The target is subunit F of the V/A-type H+-transporting ATPase from Saccharopolyspora, part of a rotary enzyme that couples ATP chemistry to proton movement.

Target sequence: MGTVVAIGEWARVQGWGLVGVEIRGGEDAAAVQLSWDSLGDDVSVVILTPAAAEALDHRLDGSALPLVAVMPP

Starting design, a 79-residue minibinder: DKKIEVELGVLESKKGIFRVTLILDFDKKNKIVKITLLLTDVETGKIVIREEEEAPDDKKKIRKYSKKALIKILDYVLQ

A model of the two together, with the target as the first chain:
Amino acid sequence: MGTVVAIGEWARVQGWGLVGVEIRGGEDAAAVQLSWDSLGDDVSVVILTPAAAEALDHRLDGSALPLVAVMPP
Amino acid sequence: DKKIEVELGVLESKKGIFRVTLILDFDKKNKIVKITLLLTDVETGKIVIREEEEAPDDKKKIRKYSKKALIKILDYVLQ
Repeated sequence: MGTVVAIGEWARVQGWGLVGVEIRGGEDAAAVQLSWDSLGDDVSVVILTPAAAEALDHRLDGSALPLVAVMPP
Repeated sequence: DKKIEVELGVLESKKGIFRVTLILDFDKKNKIVKITLLLTDVETGKIVIREEEEAPDDKKKIRKYSKKALIKILDYVLQ
């Protein structure tokens, strides 16, 4: 059992905090990439806004973990 | 006694598009909270998963048990 992190624009991801998801800021591509690169080994699922997923692009092509859920536009 | 219903967000996967809803039902007499997470298929309107937990009426405990239920839902969505 790992943990869940959400990365993206605060207005879109803040609600996930109500259920214990760690919210990481991601207002621009550099912030998103930094948040992704700093994820610990204990993270099992990442929830991304569409903009965050776009900013990560090739970084999402890696291994099977963490699992990624993308919010629709 | 009080009931709060909040849409947490919508998730898209190979299985479809799903709405995740948090329902908190506070029992002030017993100082417990019934926690429900619903996964609803957006196209059909049908509830696909209903995960239920019970926690003490304590903010940290509510978040902990809610996260437990959320992980089960995400496991389904991301299969």

The site is largely hydrophobic. It includes a helical stretch of the target carrying Trp16, Leu18 and Val19, strand residues such as Val4, Val45 and Leu67 to Val70, and the closing loop around Pro72. The binder meets it with its first two strands and a helix.

All structures and effects on binding described here are computed predictions, not measurements. Each round makes a change to the baseline, meaning the best design so far.

## Round 1: p.Ser66Met

The change p.Ser66Met likely makes the binder looser than the starting baseline. On the binder's helix, serine and methionine both rest against target Val19, and binder Leu70 now touches that valine too. The longer side chain may crowd a close approach between the helices, despite the added hydrophobic contact. Serine stays.

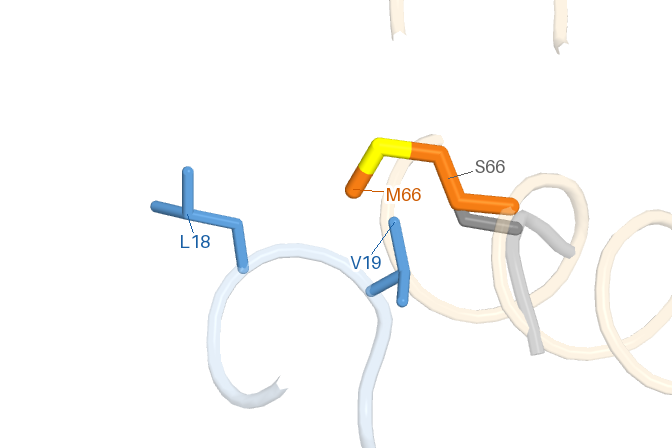
The change p.Ser66Met, with the old side chain in gray, the new one in orange, and target Leu18 and Val19 in blue. Here and below, any dashes link polar atoms that lie close in one sampled model; the discussion ignores those that don't recur across predictions.

## Round 2: p.Val6Ala

Judged against the baseline, the p.Val6Ala variant's predicted hold is neither firmer nor looser. This first-strand position only grazes target Leu18 with either residue, so trimming it probably costs little. Binder Leu11 also loses contact with target Ala69, without evident penalty. The baseline stands.

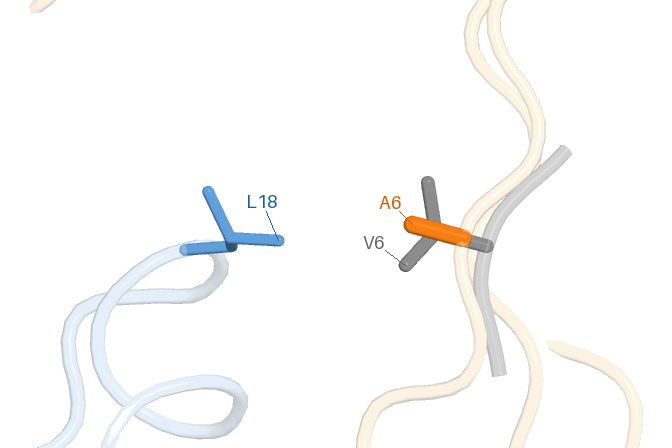
The change p.Val6Ala beside target Leu18.

## Round 3: p.Ile71Leu

Consider p.Ile71Leu: relative to the baseline, predicted affinity is raised. Isoleucine on the binder's helix merely brushes target Met1, Gly2 and Val4, whereas leucine settles against Met1 and Val4. Moving the branch farther from the backbone seems to put the same hydrophobic bulk within better reach. Leu71 joins the baseline.

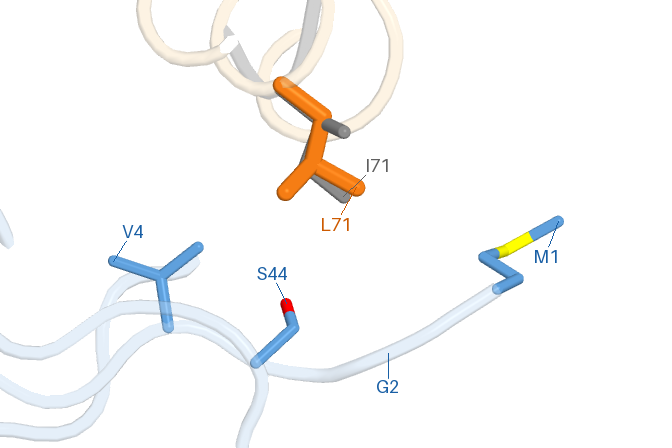
The change p.Ile71Leu with target Met1, Gly2, Val4 and Ser44.

## Round 4: p.Leu22Ile

The change p.Leu22Ile is predicted to weaken binding. Both isomers reach target Val19 from the binder's second strand, so the contacts do not explain the loss. Shape may matter here as well as hydrophobicity, and leucine is retained.

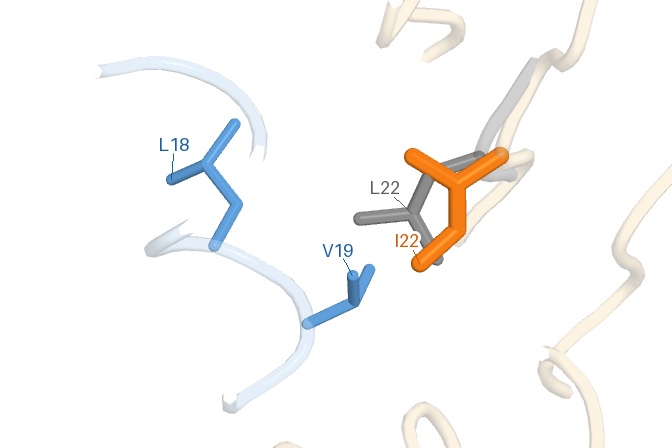
The change p.Leu22Ile near target Leu18 and Val19.

## Round 5: p.Ser66Phe

Predicted affinity for the p.Ser66Phe variant drops sharply. Serine sits against target Val19, but with phenylalanine the binder cannot be placed reliably, leaving no new contacts to interpret. Together with the methionine result, this suggests too little room for bulk. The change is discarded.

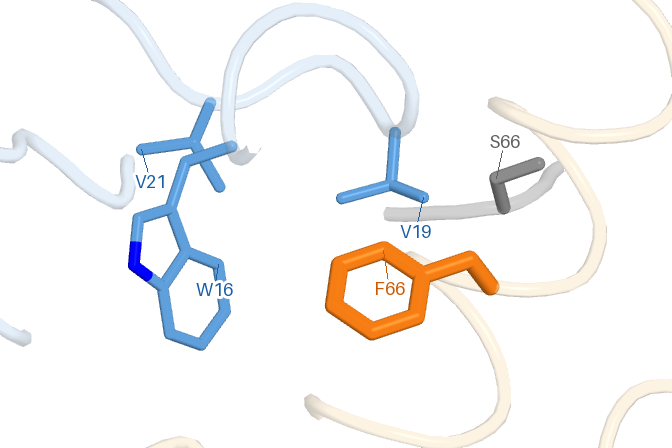
The change p.Ser66Phe with target Trp16, Val19 and Val21.

## Round 6: p.Leu8Met

The change p.Leu8Met likely makes a much looser binder than the baseline. From the first strand, either residue lies against target Trp16, Leu18 and Val19, so no lost contact accounts for the drop. A branched side chain may fill this hydrophobic patch better than flexible, unbranched methionine. Leucine stays.

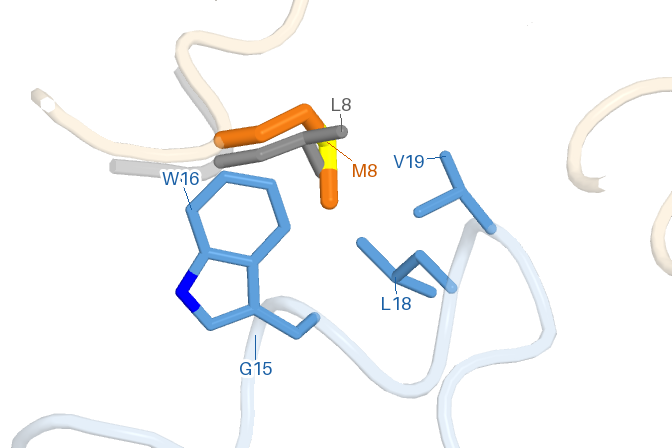
The change p.Leu8Met facing target Gly15, Trp16, Leu18 and Val19.

## Round 7: p.Glu12Arg

Against the baseline, the p.Glu12Arg variant's modelled hold is looser. This first-strand residue forms a main-chain hydrogen bond with the backbone of target Val70, and arginine preserves it. The contacts leave the decline unexplained, and glutamate is kept.

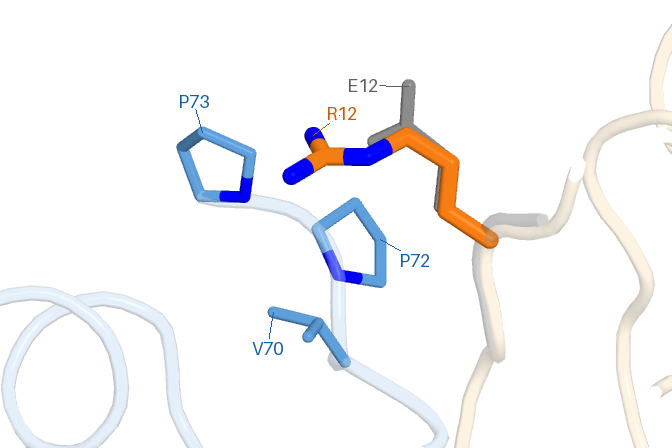
The change p.Glu12Arg alongside target Val70, Pro72 and Pro73.

## Round 8: p.Leu71Ala

Consider p.Leu71Ala: computed affinity is lowered relative to the baseline. Alanine still touches target Met1 but falls short of Val4. Along the helix, binder Leu74 loses target Val45 and binder Leu78 loses target Val68, although binder Leu70 gains target Val19. Leucine, which remains, appears to help seat the helix against the target's strands.

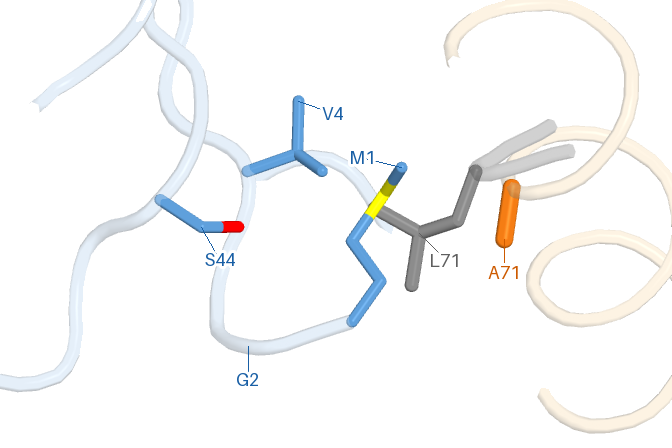
The change p.Leu71Ala with target Met1, Gly2, Val4 and Ser44.

## Round 9: p.Val10Gln

The change p.Val10Gln is predicted to strengthen binding greatly. Like valine, glutamine on the first strand leans on target Pro72, and now binder Glu12 and Ile17 meet that proline as well. No new hydrogen bond appears, so the benefit may come from a closer fit around the proline ring. Gln10 is carried forward.

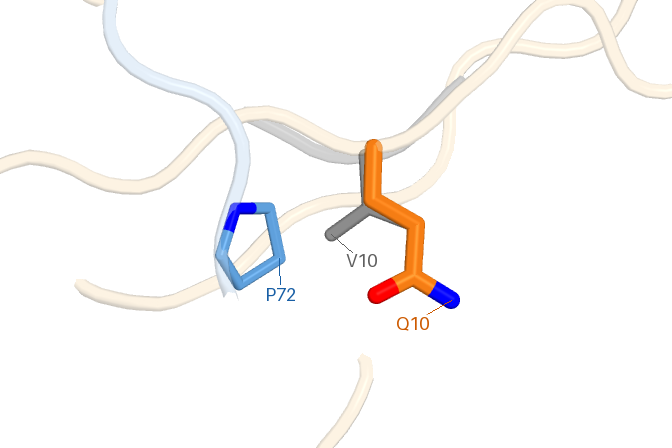
The change p.Val10Gln beside target Pro72.

## Round 10: p.Ser66Gly

Predicted affinity for the p.Ser66Gly variant goes up. Glycine keeps only a trace of serine's contact with target Val19, yet binder Leu22, Arg63 and Lys67 gain contacts with target Leu18, Gly20 and Val4, respectively. Removing the side chain plausibly lets the helix draw closer, consistent with the penalties for methionine and phenylalanine. Gly66 enters the baseline.

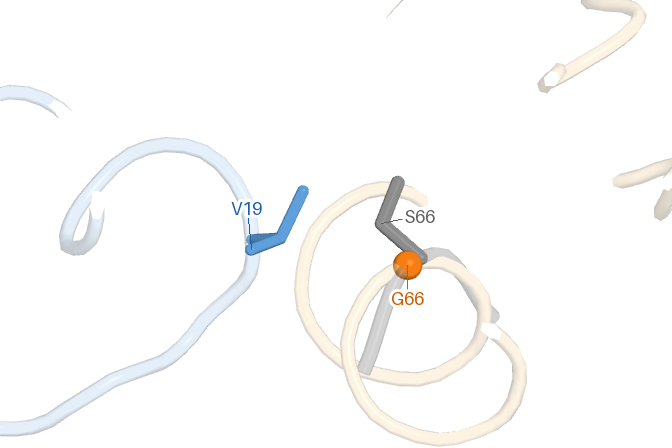
The change p.Ser66Gly opposite target Val19.

## Round 11: p.Gly9Glu

The change p.Gly9Glu likely leaves the binder looser than the baseline. Glycine on the first strand scarcely reaches target Trp16 and Met71, while glutamate contacts both and forms a salt bridge with target Arg12. Binder Lys67 gains target Gly20, but binder Ile17 loses target Pro72. That loss, or the cost of partly burying a charge, may outweigh the ion pair. Glycine stays.

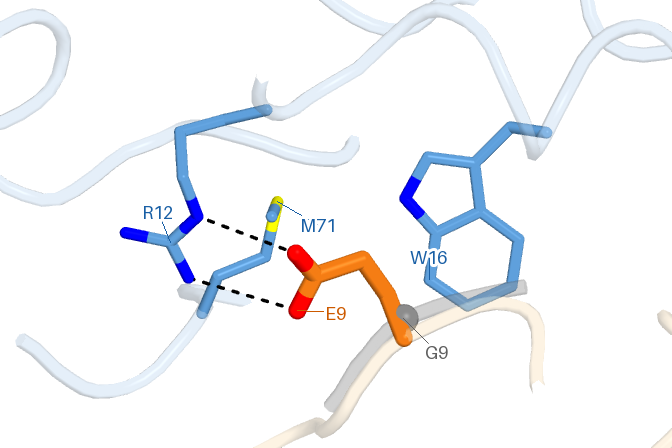
The change p.Gly9Glu with target Arg12, Trp16 and Met71.

## Round 12: p.Lys67Tyr

Judged against the baseline, the p.Lys67Tyr variant's expected hold is about the same. Lysine on the helix touches target Val4 and shares a backbone hydrogen bond with target Val19. Tyrosine instead bonds to the backbone of Val4 and contacts target Val4, Val19, Gly20 and Val21. Other contacts come and go, with binder Leu71 losing target Val4, so gains and losses may cancel. Lysine remains.

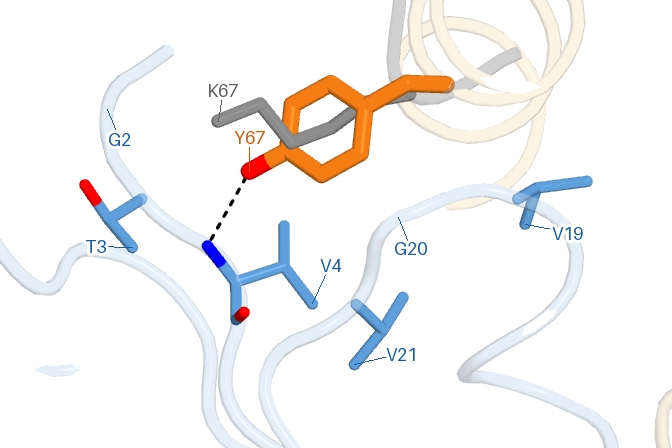
The change p.Lys67Tyr between target Gly2 to Val4 and Val19 to Val21.

## Round 13: p.Leu8Ile

Consider p.Leu8Ile: predicted affinity is neither raised nor lowered. Isoleucine keeps leucine's contacts with target Trp16, Leu18 and Val19 and adds Gly15. Set beside methionine, this supports a preference for branched aliphatic side chains. The baseline keeps leucine.

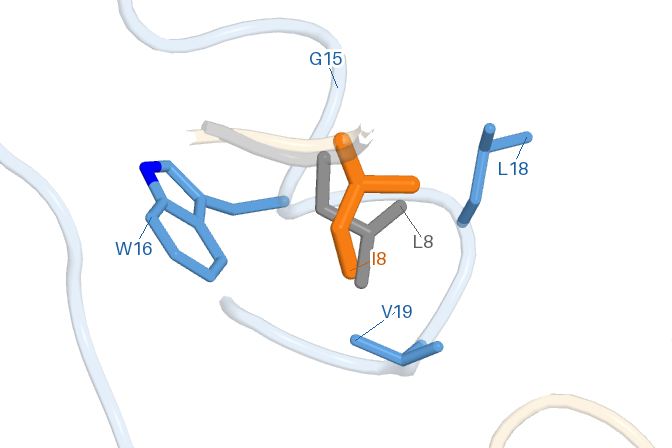
The change p.Leu8Ile facing target Gly15, Trp16, Leu18 and Val19.

## Round 14: p.Glu12Lys

The change p.Glu12Lys leaves modelled binding essentially unchanged and is not adopted. The backbone bond to target Val70 and the contact with target Pro72 both survive the charge reversal. Positive charge alone therefore seems a poor explanation for the arginine result, though that came on an earlier baseline.

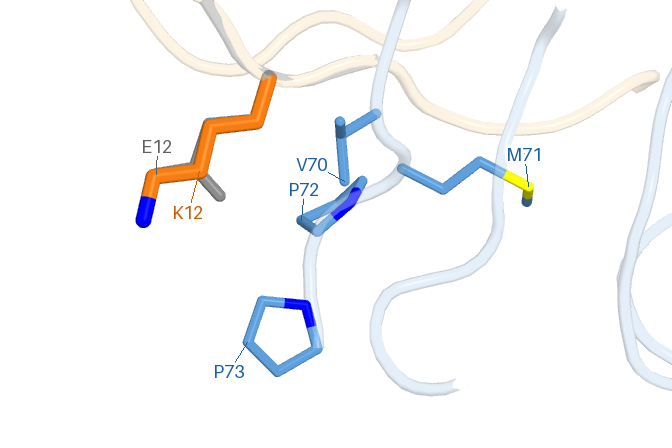
The change p.Glu12Lys alongside target Val70 to Pro73.

## Round 15: p.Leu11Phe

Predicted affinity for the p.Leu11Phe variant goes down. Leucine on the first strand rests on target Trp16, and phenylalanine also reaches target Ile47 and Ala69. However, binder Ile17 parts from target Pro72, suggesting that the rigid ring disturbs the neighbouring fit. Leucine is retained.

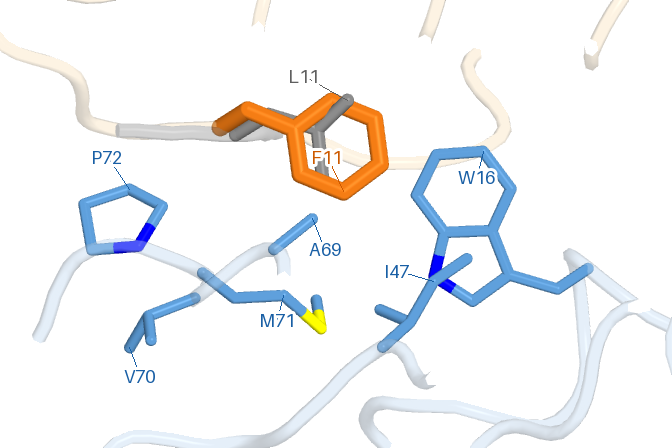
The change p.Leu11Phe among target Trp16, Ile47 and Ala69 to Pro72.

## Round 16: p.Val6Lys

The change p.Val6Lys likely makes the binder neither tighter nor looser. Lysine lies against target Leu18, which valine only skims, and binder Leu8 picks up target Gly15. As alanine also made little difference, this position looks peripheral. Valine stays.

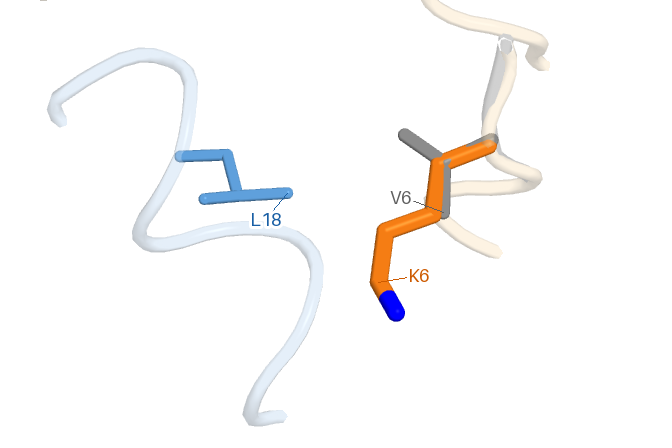
The change p.Val6Lys beside target Leu18.

## Round 17: p.Leu22Trp

Compared with the baseline, the p.Leu22Trp variant's predicted hold is looser. Tryptophan keeps leucine's contacts with target Leu18 and Val19. Nearby gains include a hydrogen bond from binder Arg63 to the backbone of target Gly17, but binder Arg63 and Lys67 lose target Gly20 and Val4, respectively. The large ring may displace the binder's helix. Leucine remains.

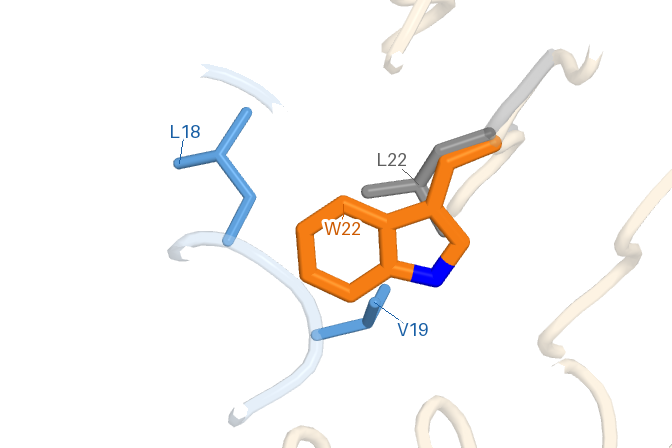
The change p.Leu22Trp near target Leu18 and Val19.

## Round 18: p.Arg63Glu

Consider p.Arg63Glu: computed affinity stays level with the baseline. Either residue on the binder's helix touches target Gly20, and neither forms a salt bridge with the target, which may be why charge matters little here. Arginine is kept.

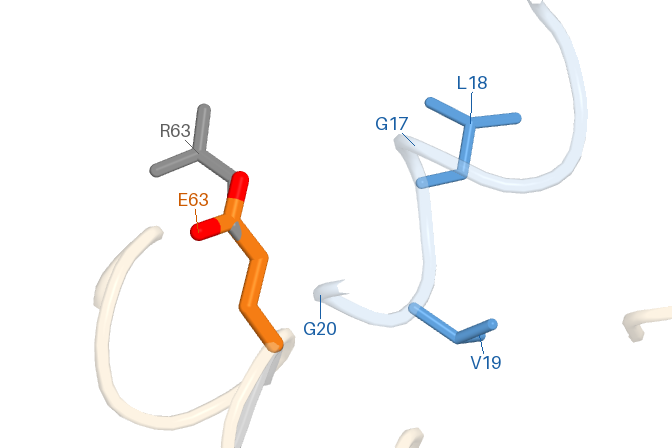
The change p.Arg63Glu with target Gly17 to Gly20.

## Round 19: p.Lys67Arg

The change p.Lys67Arg is expected to leave binding about the same. Arginine, also long and positively charged, preserves both the contact with target Val4 and the backbone bond to target Val19. The baseline keeps lysine.

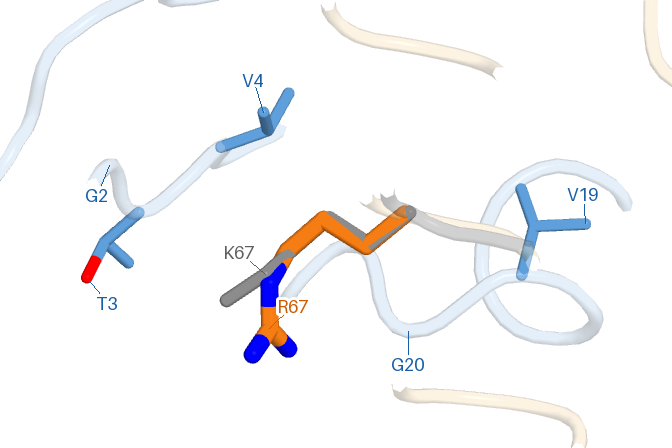
The change p.Lys67Arg with target Gly2 to Val4, Val19 and Gly20.

## The final design and what the target wants

The best design overall is p.Val10Gln + p.Ser66Gly + p.Ile71Leu. It is predicted to bind far better than the starting design, and its interface is modelled with confidence.

Final sequence: DKKIEVELGQLESKKGIFRVTLILDFDKKNKIVKITLLLTDVETGKIVIREEEEAPDDKKKIRKYGKKALLKILDYVLQ

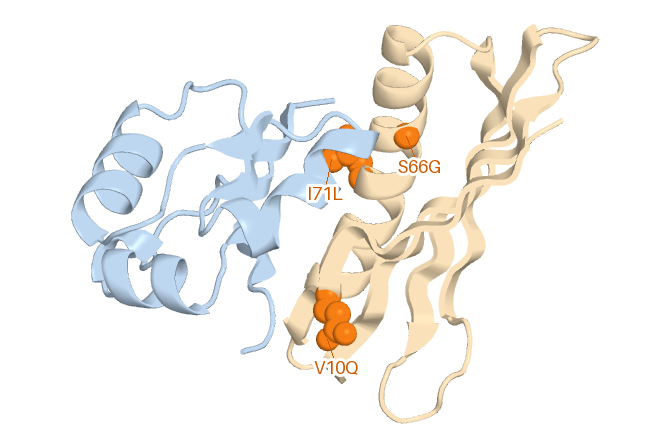
The final complex, with the target in pale blue, the binder in pale orange, and side chains that differ from the start as orange spheres.

The predictions favor a closely fitted hydrophobic face. Binder Leu8, Leu11, Val20, Leu22 and Leu70 cover the target's helical patch of Trp16, Leu18 and Val19. Binder Leu71, Leu74 and Leu78 line the target's strands at Val4, Val45 and Leu67 to Ala69. Among the residues tried, leucine is preferred at binder positions 11, 22 and 71, and leucine or isoleucine at 8.

They also favor glutamine at binder position 10, beside target Pro72, and glycine at 66, where space appears scarce. Binder positions 12 and 67 supply backbone hydrogen bonds to target Val70 and Val19 and accept some substitutions, while 6 and 63 look tolerant.

The binder changes to avoid, on these predictions, are bulk at 66, methionine at 8, glutamate at 9, phenylalanine at 11, arginine at 12, isoleucine or tryptophan at 22, and alanine at 71. Extra contacts from a larger side chain appear to count for less than letting the whole face sit close to the target.